Redesigning an antibody against barrier-to-autointegration factor 1

The surface our antibody covers on barrier-to-autointegration factor 1 is largely helical. One stretch offers leucines and a glycine between charged side chains, and another runs through polar residues to the methionine that ends the chain. Every structure and effect we discuss comes from computer prediction rather than measurement.

Here is the target: MSGNKEGPPTTSQKHRDFVSEPMGNRSVRDVPGIGPAHGRTLEEKGMPRADQMLGDYLKRGRDQGQFQDNLKNTTGANAKHQRDAYNGMKEWTDNNM

And here is the starting Fv, our first working design: VH: EVQLVQSGAEVKKPGESLKISCKGSGYDFTEGMIGWVRQMPGKGLEWMGIIVIRFDVERYSPSFQGQVTISADKSITTAYLQWSSLKASDTAMYYCARRGMGRPPADFKLWGQGTLVTVSS VL: DIVMTQTPLSSPVTLGQPASISCRSSQSIITSGGRTYMSWLQQRPGQPPRLLIYEVSKLISGVPDRFSGSGAGTDFTLKISRVEAEDVGVYYCMQRLLLTLTFGGGTKVEIK

Folding the sequences together gives this model.
Amino acid sequence: MSGNKEGPPTTSQKHRDFVSEPMGNRSVRDVPGIGPAHGRTLEEKGMPRADQMLGDYLKRGRDQGQFQDNLKNTTGANAKHQRDAYNGMKEWTDNNM
Amino acid sequence: EVQLVQSGAEVKKPGESLKISCKGSGYDFTEGMIGWVRQMPGKGLEWMGIIVIRFDVERYSPSFQGQVTISADKSITTAYLQWSSLKASDTAMYYCARRGMGRPPADFKLWGQGTLVTVSS
Amino acid sequence: DIVMTQTPLSSPVTLGQPASISCRSSQSIITSGGRTYMSWLQQRPGQPPRLLIYEVSKLISGVPDRFSGSGAGTDFTLKISRVEAEDVGVYYCMQRLLLTLTFGGGTKVEIK
Repeated sequence: MSGNKEGPPTTSQKHRDFVSEPMGNRSVRDVPGIGPAHGRTLEEKGMPRADQMLGDYLKRGRDQGQFQDNLKNTTGANAKHQRDAYNGMKEWTDNNM
Repeated sequence: EVQLVQSGAEVKKPGESLKISCKGSGYDFTEGMIGWVRQMPGKGLEWMGIIVIRFDVERYSPSFQGQVTISADKSITTAYLQWSSLKASDTAMYYCARRGMGRPPADFKLWGQGTLVTVSS
Repeated sequence: DIVMTQTPLSSPVTLGQPASISCRSSQSIITSGGRTYMSWLQQRPGQPPRLLIYEVSKLISGVPDRFSGSGAGTDFTLKISRVEAEDVGVYYCMQRLLLTLTFGGGTKVEIK
């Protein structure tokens, strides 16, 4: 069971908004689990857009461990934020690819 | 008009290299994927691999990993399938097909006309 | 690897009669979003494949409504309600999950 609320929804509003829209030129900060601090870190490291994170996810063969480890190493994101970003990428690709 | 146009038929000998092409037109080439399909004479369809054009990401069927190279040149909206050393068993028809990205995701609606490759000594 | 198994291998059919083609996947192909990316292709003699049906049951524009698809989980069916001469060819089921896909072995539909 995952989610950002006290009750047991499986997804956050940010997640639902992200996976339901085209990728376009959306900011990396629009990715679930990516807040202002981690978003700034990603921007500084050359990943300002959500589609660049999508590219990384695809290059890793959609591997959950590799994707989450890279995000942790890059930003210091905690396990929940790593998982939220992974789930966002996974569901977006399931819906749109 | 939206189309995929493949390069012409090839007659080759074992050991020769080959690069066949699939040119997309009439759509945004970077907003899709090009897949390659082999059909050996009298046989069914076999998935070879795909390239996600926007990200230059290739994935291969396990049967074809290391056997071919898939690539693309965005500047001329062309995808390629390439062998470094052909075998007689590479004799087949080769199709490219486009899969779009979006909502809902388009399946492979768009197919090239096929490229017949004959490899014989 | 997901294996797609089609039956029958050959389906001789009297003109105007129905045809039914089965496809079974070796495992569930439902995505986490509840979608099933299972398609049916037609290949007429001497032609490239043509997409007929996507997402199990959705007809591509221009495909006659005598074609229908159904199924869930691992078991899928293509039906032609009244076979016409133009329906002769080989039919393939195809699953795709993101960047990988597999075809069934094909079913040849022919007029007897």

Numbering is sequential along each chain. At the outset, CDR-H2 lies along target Asp51 to Lys59, while loops from both antibody chains surround target Asp94 to Met97.

We begin with light-chain Y37H + R96N, which is predicted to be harmless. In CDR-L1, Tyr37 hydrogen-bonds to the backbone of target Asp94, and in CDR-L3, Arg96 does the same at target Met97. The shorter replacements lose both bonds, while light-chain Leu99 picks up target Leu58. Those bonds seem dispensable in this setting, but with nothing gained, we keep the starting design.

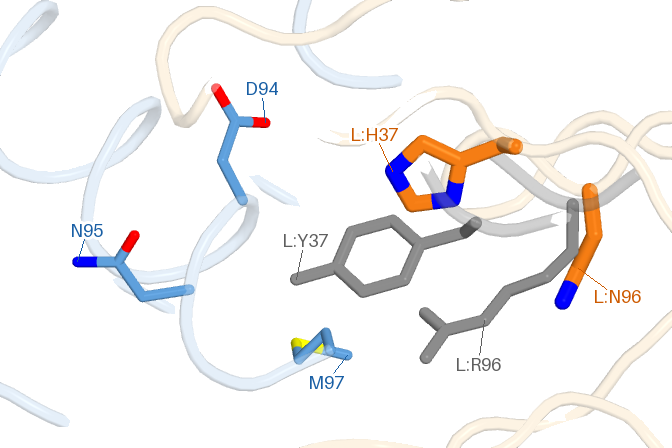
Light-chain Y37H + R96N beside target Asp94, Asn95 and Met97, with old side chains gray, new ones orange and target residues blue. Only one of the repeated predictions is pictured each time, with dashes for its possible hydrogen bonds; only those that persist from model to model count as bonds in the text.

Heavy-chain P105S + light-chain V56A ranks worse. Pro105 in CDR-H3 only grazes target Asn95 and Asn96, and Val56 in CDR-L2 has no consistent partner. The mutant cannot be placed reliably on the target, and such sparse contacts do not explain why.

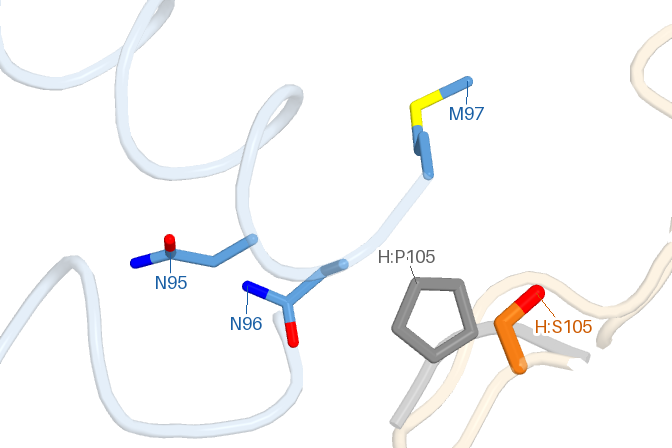
Heavy-chain P105S near target Asn95, Asn96 and Met97.

With heavy-chain F55I + R99Y + G102P, the antibody is predicted to bind far more weakly. Phe55 in CDR-H2 normally covers target Asp51, Leu54, Gly55 and Leu58. In CDR-H3, Arg99 rests against target Met97, and Gly102 bonds backbone to backbone with target Asn96. Losing the ring or constraining the loop with proline could each hurt, but the mutant's placement is too uncertain to tell.

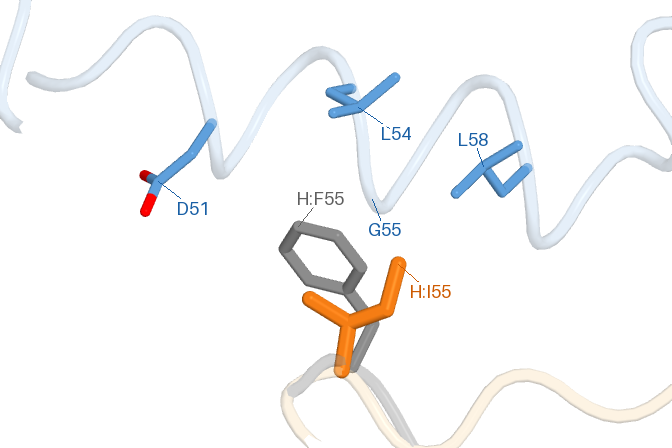
Heavy-chain F55I laid onto the earlier design's pose, with target Asp51, Leu54, Gly55 and Leu58.

Next, heavy-chain F55T + light-chain S32R + L98Y ranks far worse. Besides removing the same ring, it replaces Ser32 in CDR-L1, which hydrogen-bonds to target Lys90 and Asp94, and Leu98 in CDR-L3, which leans on target Arg62. No dependable arrangement emerges, so we cannot apportion the damage.

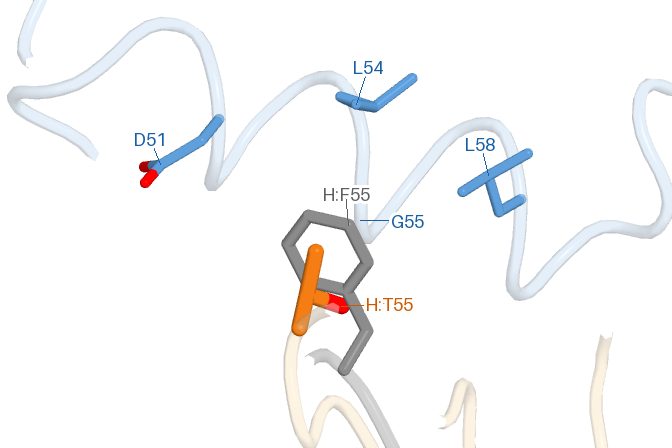
Heavy-chain F55T with target Asp51, Leu54, Gly55 and Leu58.

Heavy-chain M33S + V57F is predicted to destabilize the complex greatly. Met33 in CDR-H1 touches target Met97, and Val57 in CDR-H2 sits against target Leu58 and Lys59. Serine may offer too little nonpolar surface, or phenylalanine too much bulk, though we have no trustworthy structure of this mutant to check.

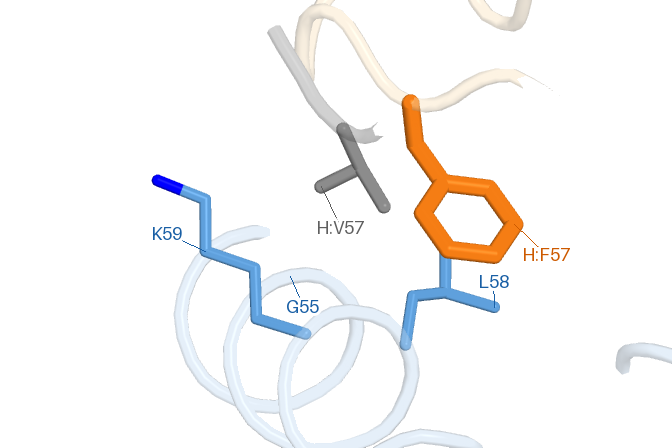
Heavy-chain V57F beside target Gly55, Leu58 and Lys59.

Now take heavy-chain R99T + light-chain Y37R, which is predicted to strengthen binding. Thr99 gives up the CDR-H3 arginine's contact with target Met97. In CDR-L1, where tyrosine bonded to target Asp94, Arg37 reaches the backbone of target Thr93, Asp94 and Met97. Arginine plausibly suits the exposed carbonyl oxygens at a helix end. Heavy-chain Met101 also gains contact with target Trp92, and heavy-chain Arg103 a hydrogen bond to target Asn96. We cannot credit either substitution alone, and both enter the working design.

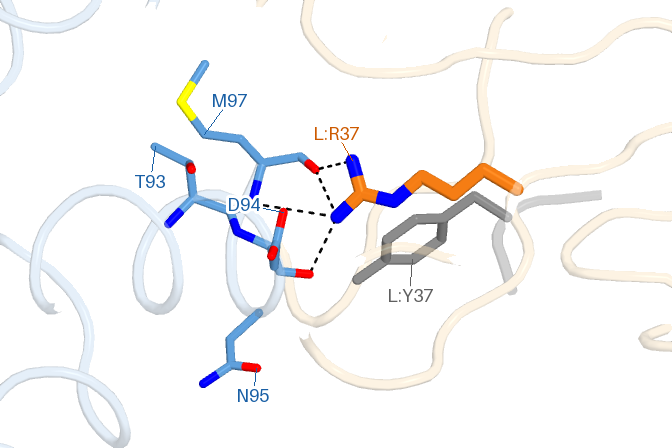
Light-chain Y37R with target Thr93, Asp94, Asn95 and Met97.

Heavy-chain R103G + D107A is predicted to be harmful. Both lie in CDR-H3, where only Arg103 of the pair engages the target, hydrogen-bonding to its Asn96 and the backbone of its Ser20. Glycine loses those bonds. Heavy-chain Met101 and Pro105 also let go of target Trp92 and Met97, respectively, suggesting a wider shift of the loop.

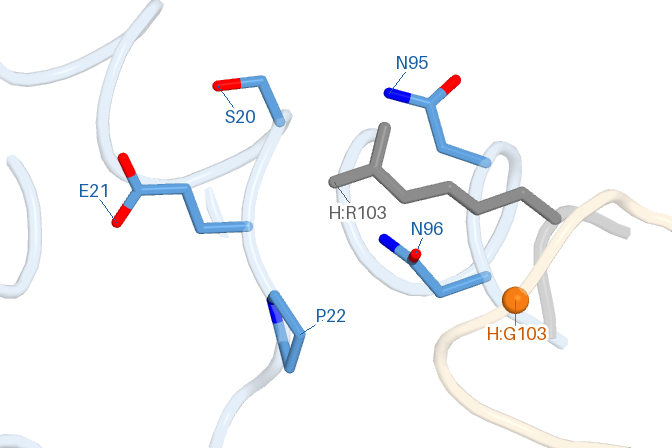
Heavy-chain R103G near target Ser20, Pro22 and Asn96.

For heavy-chain M101L + light-chain R96S + L98F, the prediction is weaker binding. Leu101 in CDR-H3 loses methionine's contacts with target Trp92 and Met97, and Ser96 in CDR-L3 drops the bond to the latter's backbone. Light-chain Phe98 keeps target Arg62 and adds target Leu58, but the added contact apparently does not compensate.

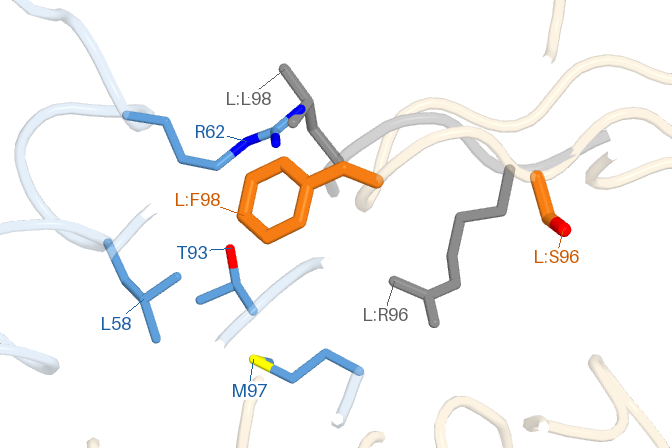
Light-chain L98F + R96S with target Leu58, Arg62, Thr93 and Met97.

Heavy-chain R103G + light-chain L98G ranks worse than the working design. The CDR-H3 arginine's hydrogen bonds vanish again, along with the same neighboring contacts, and Gly98 in CDR-L3 merely brushes target Arg62. The repeated pattern casts suspicion on R103G, although neither mutant isolates it.

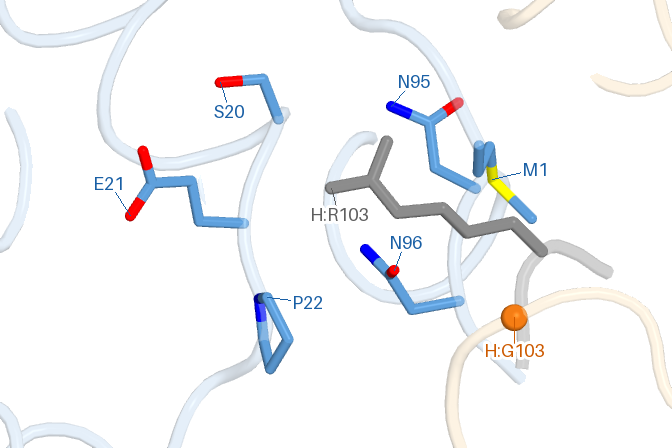
Heavy-chain R103G with target Ser20, Glu21, Pro22, Asn95 and Asn96.

Heavy-chain P104N + light-chain R37F is predicted to weaken binding severely. Pro104 in CDR-H3 only skims target Asn95, and asparagine finds no lasting partner. Light-chain Phe37 lies against target Asn95, but its ring cannot donate the hydrogen bonds that arginine made to the helix end, probably the larger loss. Several CDR-H3 contacts disappear too, and new light-chain contacts with target Asn95 and Met97 do not appear to make up for them.

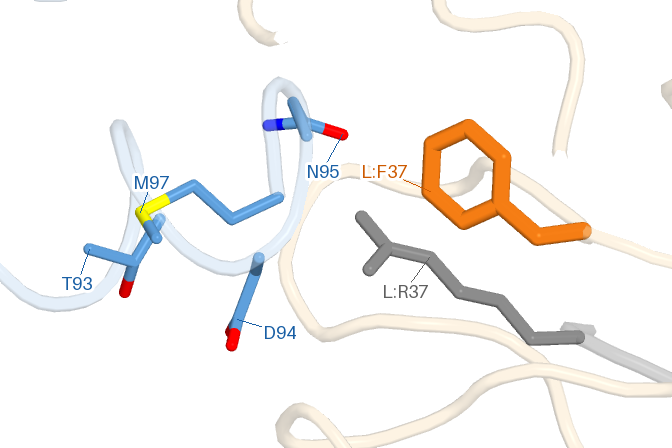
Light-chain R37F with target Thr93, Asp94, Asn95 and Met97.

The mutant heavy-chain R54K + light-chain G33L + L98G is predicted to bind far more tightly. Lys54 in CDR-H2 preserves the salt bridge to target Asp51. In CDR-L1, Gly33 hardly reached target Asp94, whereas Leu33 settles against target Val19, Ser20 and Asn95 and bonds to that asparagine through its own backbone. Light-chain Thr31 gains a hydrogen bond there too, and heavy-chain Pro105 meets target Asn96.

In exchange, light-chain Gly98 nearly abandons target Arg62, heavy-chain Met101 leaves target Trp92 and Met97, and heavy-chain Arg103 loses its bond to target Asn96. The surface buried by the new leucine is an attractive explanation, but only an inference. All three substitutions are carried forward.

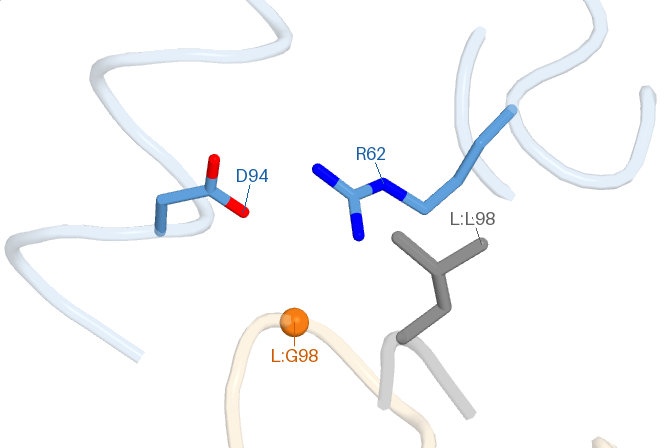
Light-chain L98G near target Arg62 and Asp94.

Heavy-chain F55W + light-chain L33P + L99G ranks far worse. The larger CDR-H2 ring still meets target Asp51 and Gly55, but trades target Leu54 and Leu58 for the polar Gln52 and Lys59. In CDR-L1, Pro33 loses leucine's hold on target Val19 and Ser20 and has no backbone hydrogen to offer target Asn95. Gly99 in CDR-L3 largely releases target Arg62, which now has the like charge of heavy-chain Arg59 nearby. Any of these changes could contribute.

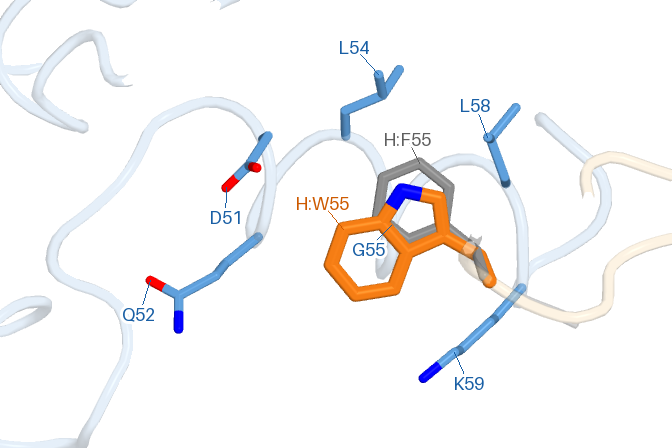
Heavy-chain F55W with target Asp51, Gln52, Leu54, Gly55, Leu58 and Lys59.

With heavy-chain F55Y + R103G + light-chain T31V, the complex is predicted to be strongly destabilized. Heavy-chain Tyr55 keeps phenylalanine's contacts and adds a hydrogen bond to the backbone of target Asp51, so its contacts reveal no fault. Heavy-chain Gly103, however, loses the arginine's contact with target Pro22, and nearby Pro105 slips off the target. In CDR-L1, Val31 still touches target Asp94 and Asn95 but lacks the hydroxyl that bonded to the asparagine. These losses may outweigh anything tyrosine adds.

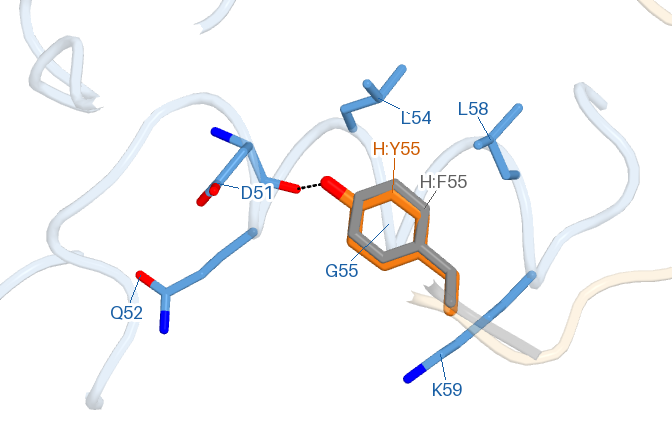
Heavy-chain F55Y beside target Asp51, Leu54, Gly55 and Leu58.

Heavy-chain G102E + light-chain I30V ranks about the same. Neither position, one in CDR-H3 and the other in CDR-L1, engages the target consistently before or after substitution. That probably explains why even a new charge is tolerated. The working design stays as it is.

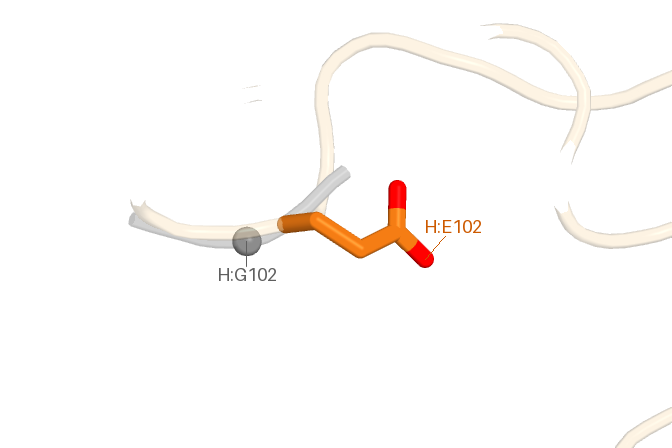
Heavy-chain G102E, with no target residue close enough to be drawn.

Next comes heavy-chain F55H + R103K, predicted to be harmless. His55 in CDR-H2 keeps target Gly55 and Leu58 while giving up target Asp51 and Leu54, and Lys103 in CDR-H3 rests on target Pro22 just as arginine did. A compact, flat ring and a long, positive side chain seem sufficient at these positions. Neither substitution is carried forward.

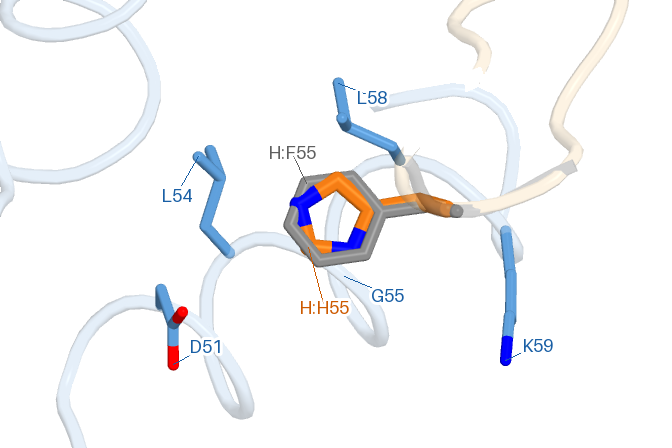
Heavy-chain F55H with target Asp51, Leu54, Gly55, Leu58 and Lys59.

Heavy-chain V57L + light-chain L33I + R96K is predicted to bind more weakly. Leu57 in CDR-H2 retains target Leu58 and Lys59, and Lys96 in CDR-L3 retains the bond to the backbone of target Met97. The clearest difference is in CDR-L1, where Ile33 loses target Val19 and the backbone bond to target Asn95. Branching closer to the backbone may fit this spot poorly, though the other substitutions could share the blame.

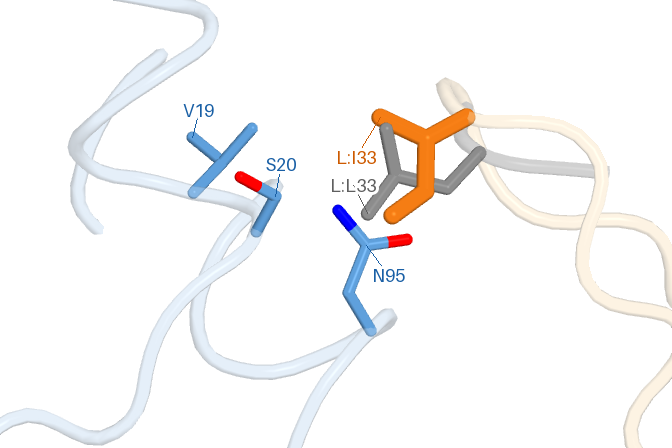
Light-chain L33I beside target Val19, Ser20 and Asn95.

Light-chain T31H + S32N + R96M is predicted to be very harmful. In CDR-L1, Thr31 hydrogen-bonds to target Asn95, and Ser32 to target Glu91 and Asn95. His31 bonds to the backbone of target Asp94 instead, while Asn32 only rests against the glutamate. Met96 in CDR-L3 cannot keep arginine's bond to target Met97, and heavy-chain Arg103 and Pro105 lose contacts as well. Dismantling this polar network is a likely cause.

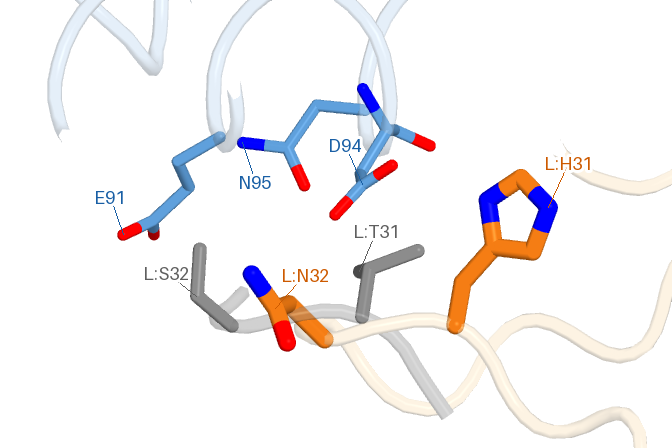
Light-chain T31H + S32N with target Glu91, Asp94 and Asn95.

The best design overall therefore carries heavy-chain R54K + R99T and light-chain G33L + Y37R + L98G. It ranks far better than the start, and its interface is predicted with confidence.

Here is its sequence: VH: EVQLVQSGAEVKKPGESLKISCKGSGYDFTEGMIGWVRQMPGKGLEWMGIIVIKFDVERYSPSFQGQVTISADKSITTAYLQWSSLKASDTAMYYCARTGMGRPPADFKLWGQGTLVTVSS VL: DIVMTQTPLSSPVTLGQPASISCRSSQSIITSLGRTRMSWLQQRPGQPPRLLIYEVSKLISGVPDRFSGSGAGTDFTLKISRVEAEDVGVYYCMQRLGLTLTFGGGTKVEIK

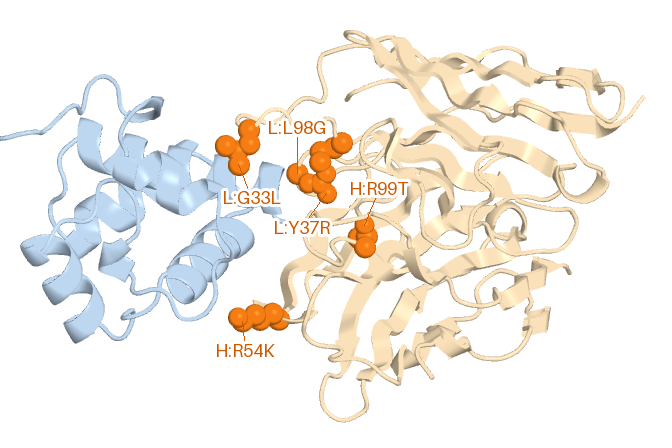
The whole final complex, with the target pale blue, the binder pale orange and the side chains that differ from the start as orange spheres.

So what does this target want from a binder? Our substitutions always come in groups, so each preference is an inference. Along the target helix from Asp51 to Lys59, the predictions favor a positive residue at heavy-chain 54 for the salt bridge, a compact ring at heavy-chain 55, either phenylalanine or histidine, and a small nonpolar valine at heavy-chain 57.

Around the end of the target chain, they favor hydrogen-bond donors: arginine at light-chain 37 and 96 for the target's backbone, and small hydroxyl side chains at light-chain 31 and 32 for target Glu91 and Asn95. The case for Arg96 is less firm, since the starting design tolerates its loss. Nonpolar contacts complete the site, with light-chain Leu33 reaching target Val19 and heavy-chain Met33 and Pro105 against target Met97. Heavy-chain 103 does best with arginine or lysine beside target Pro22.

The predictions argue against glycine at heavy-chain 103, phenylalanine at light-chain 37, proline or isoleucine at light-chain 33, and ringless or larger side chains at heavy-chain 55. They also warn against trusting one added contact, because a mutant can gain it and still rank worse when neighboring loops lose their hold.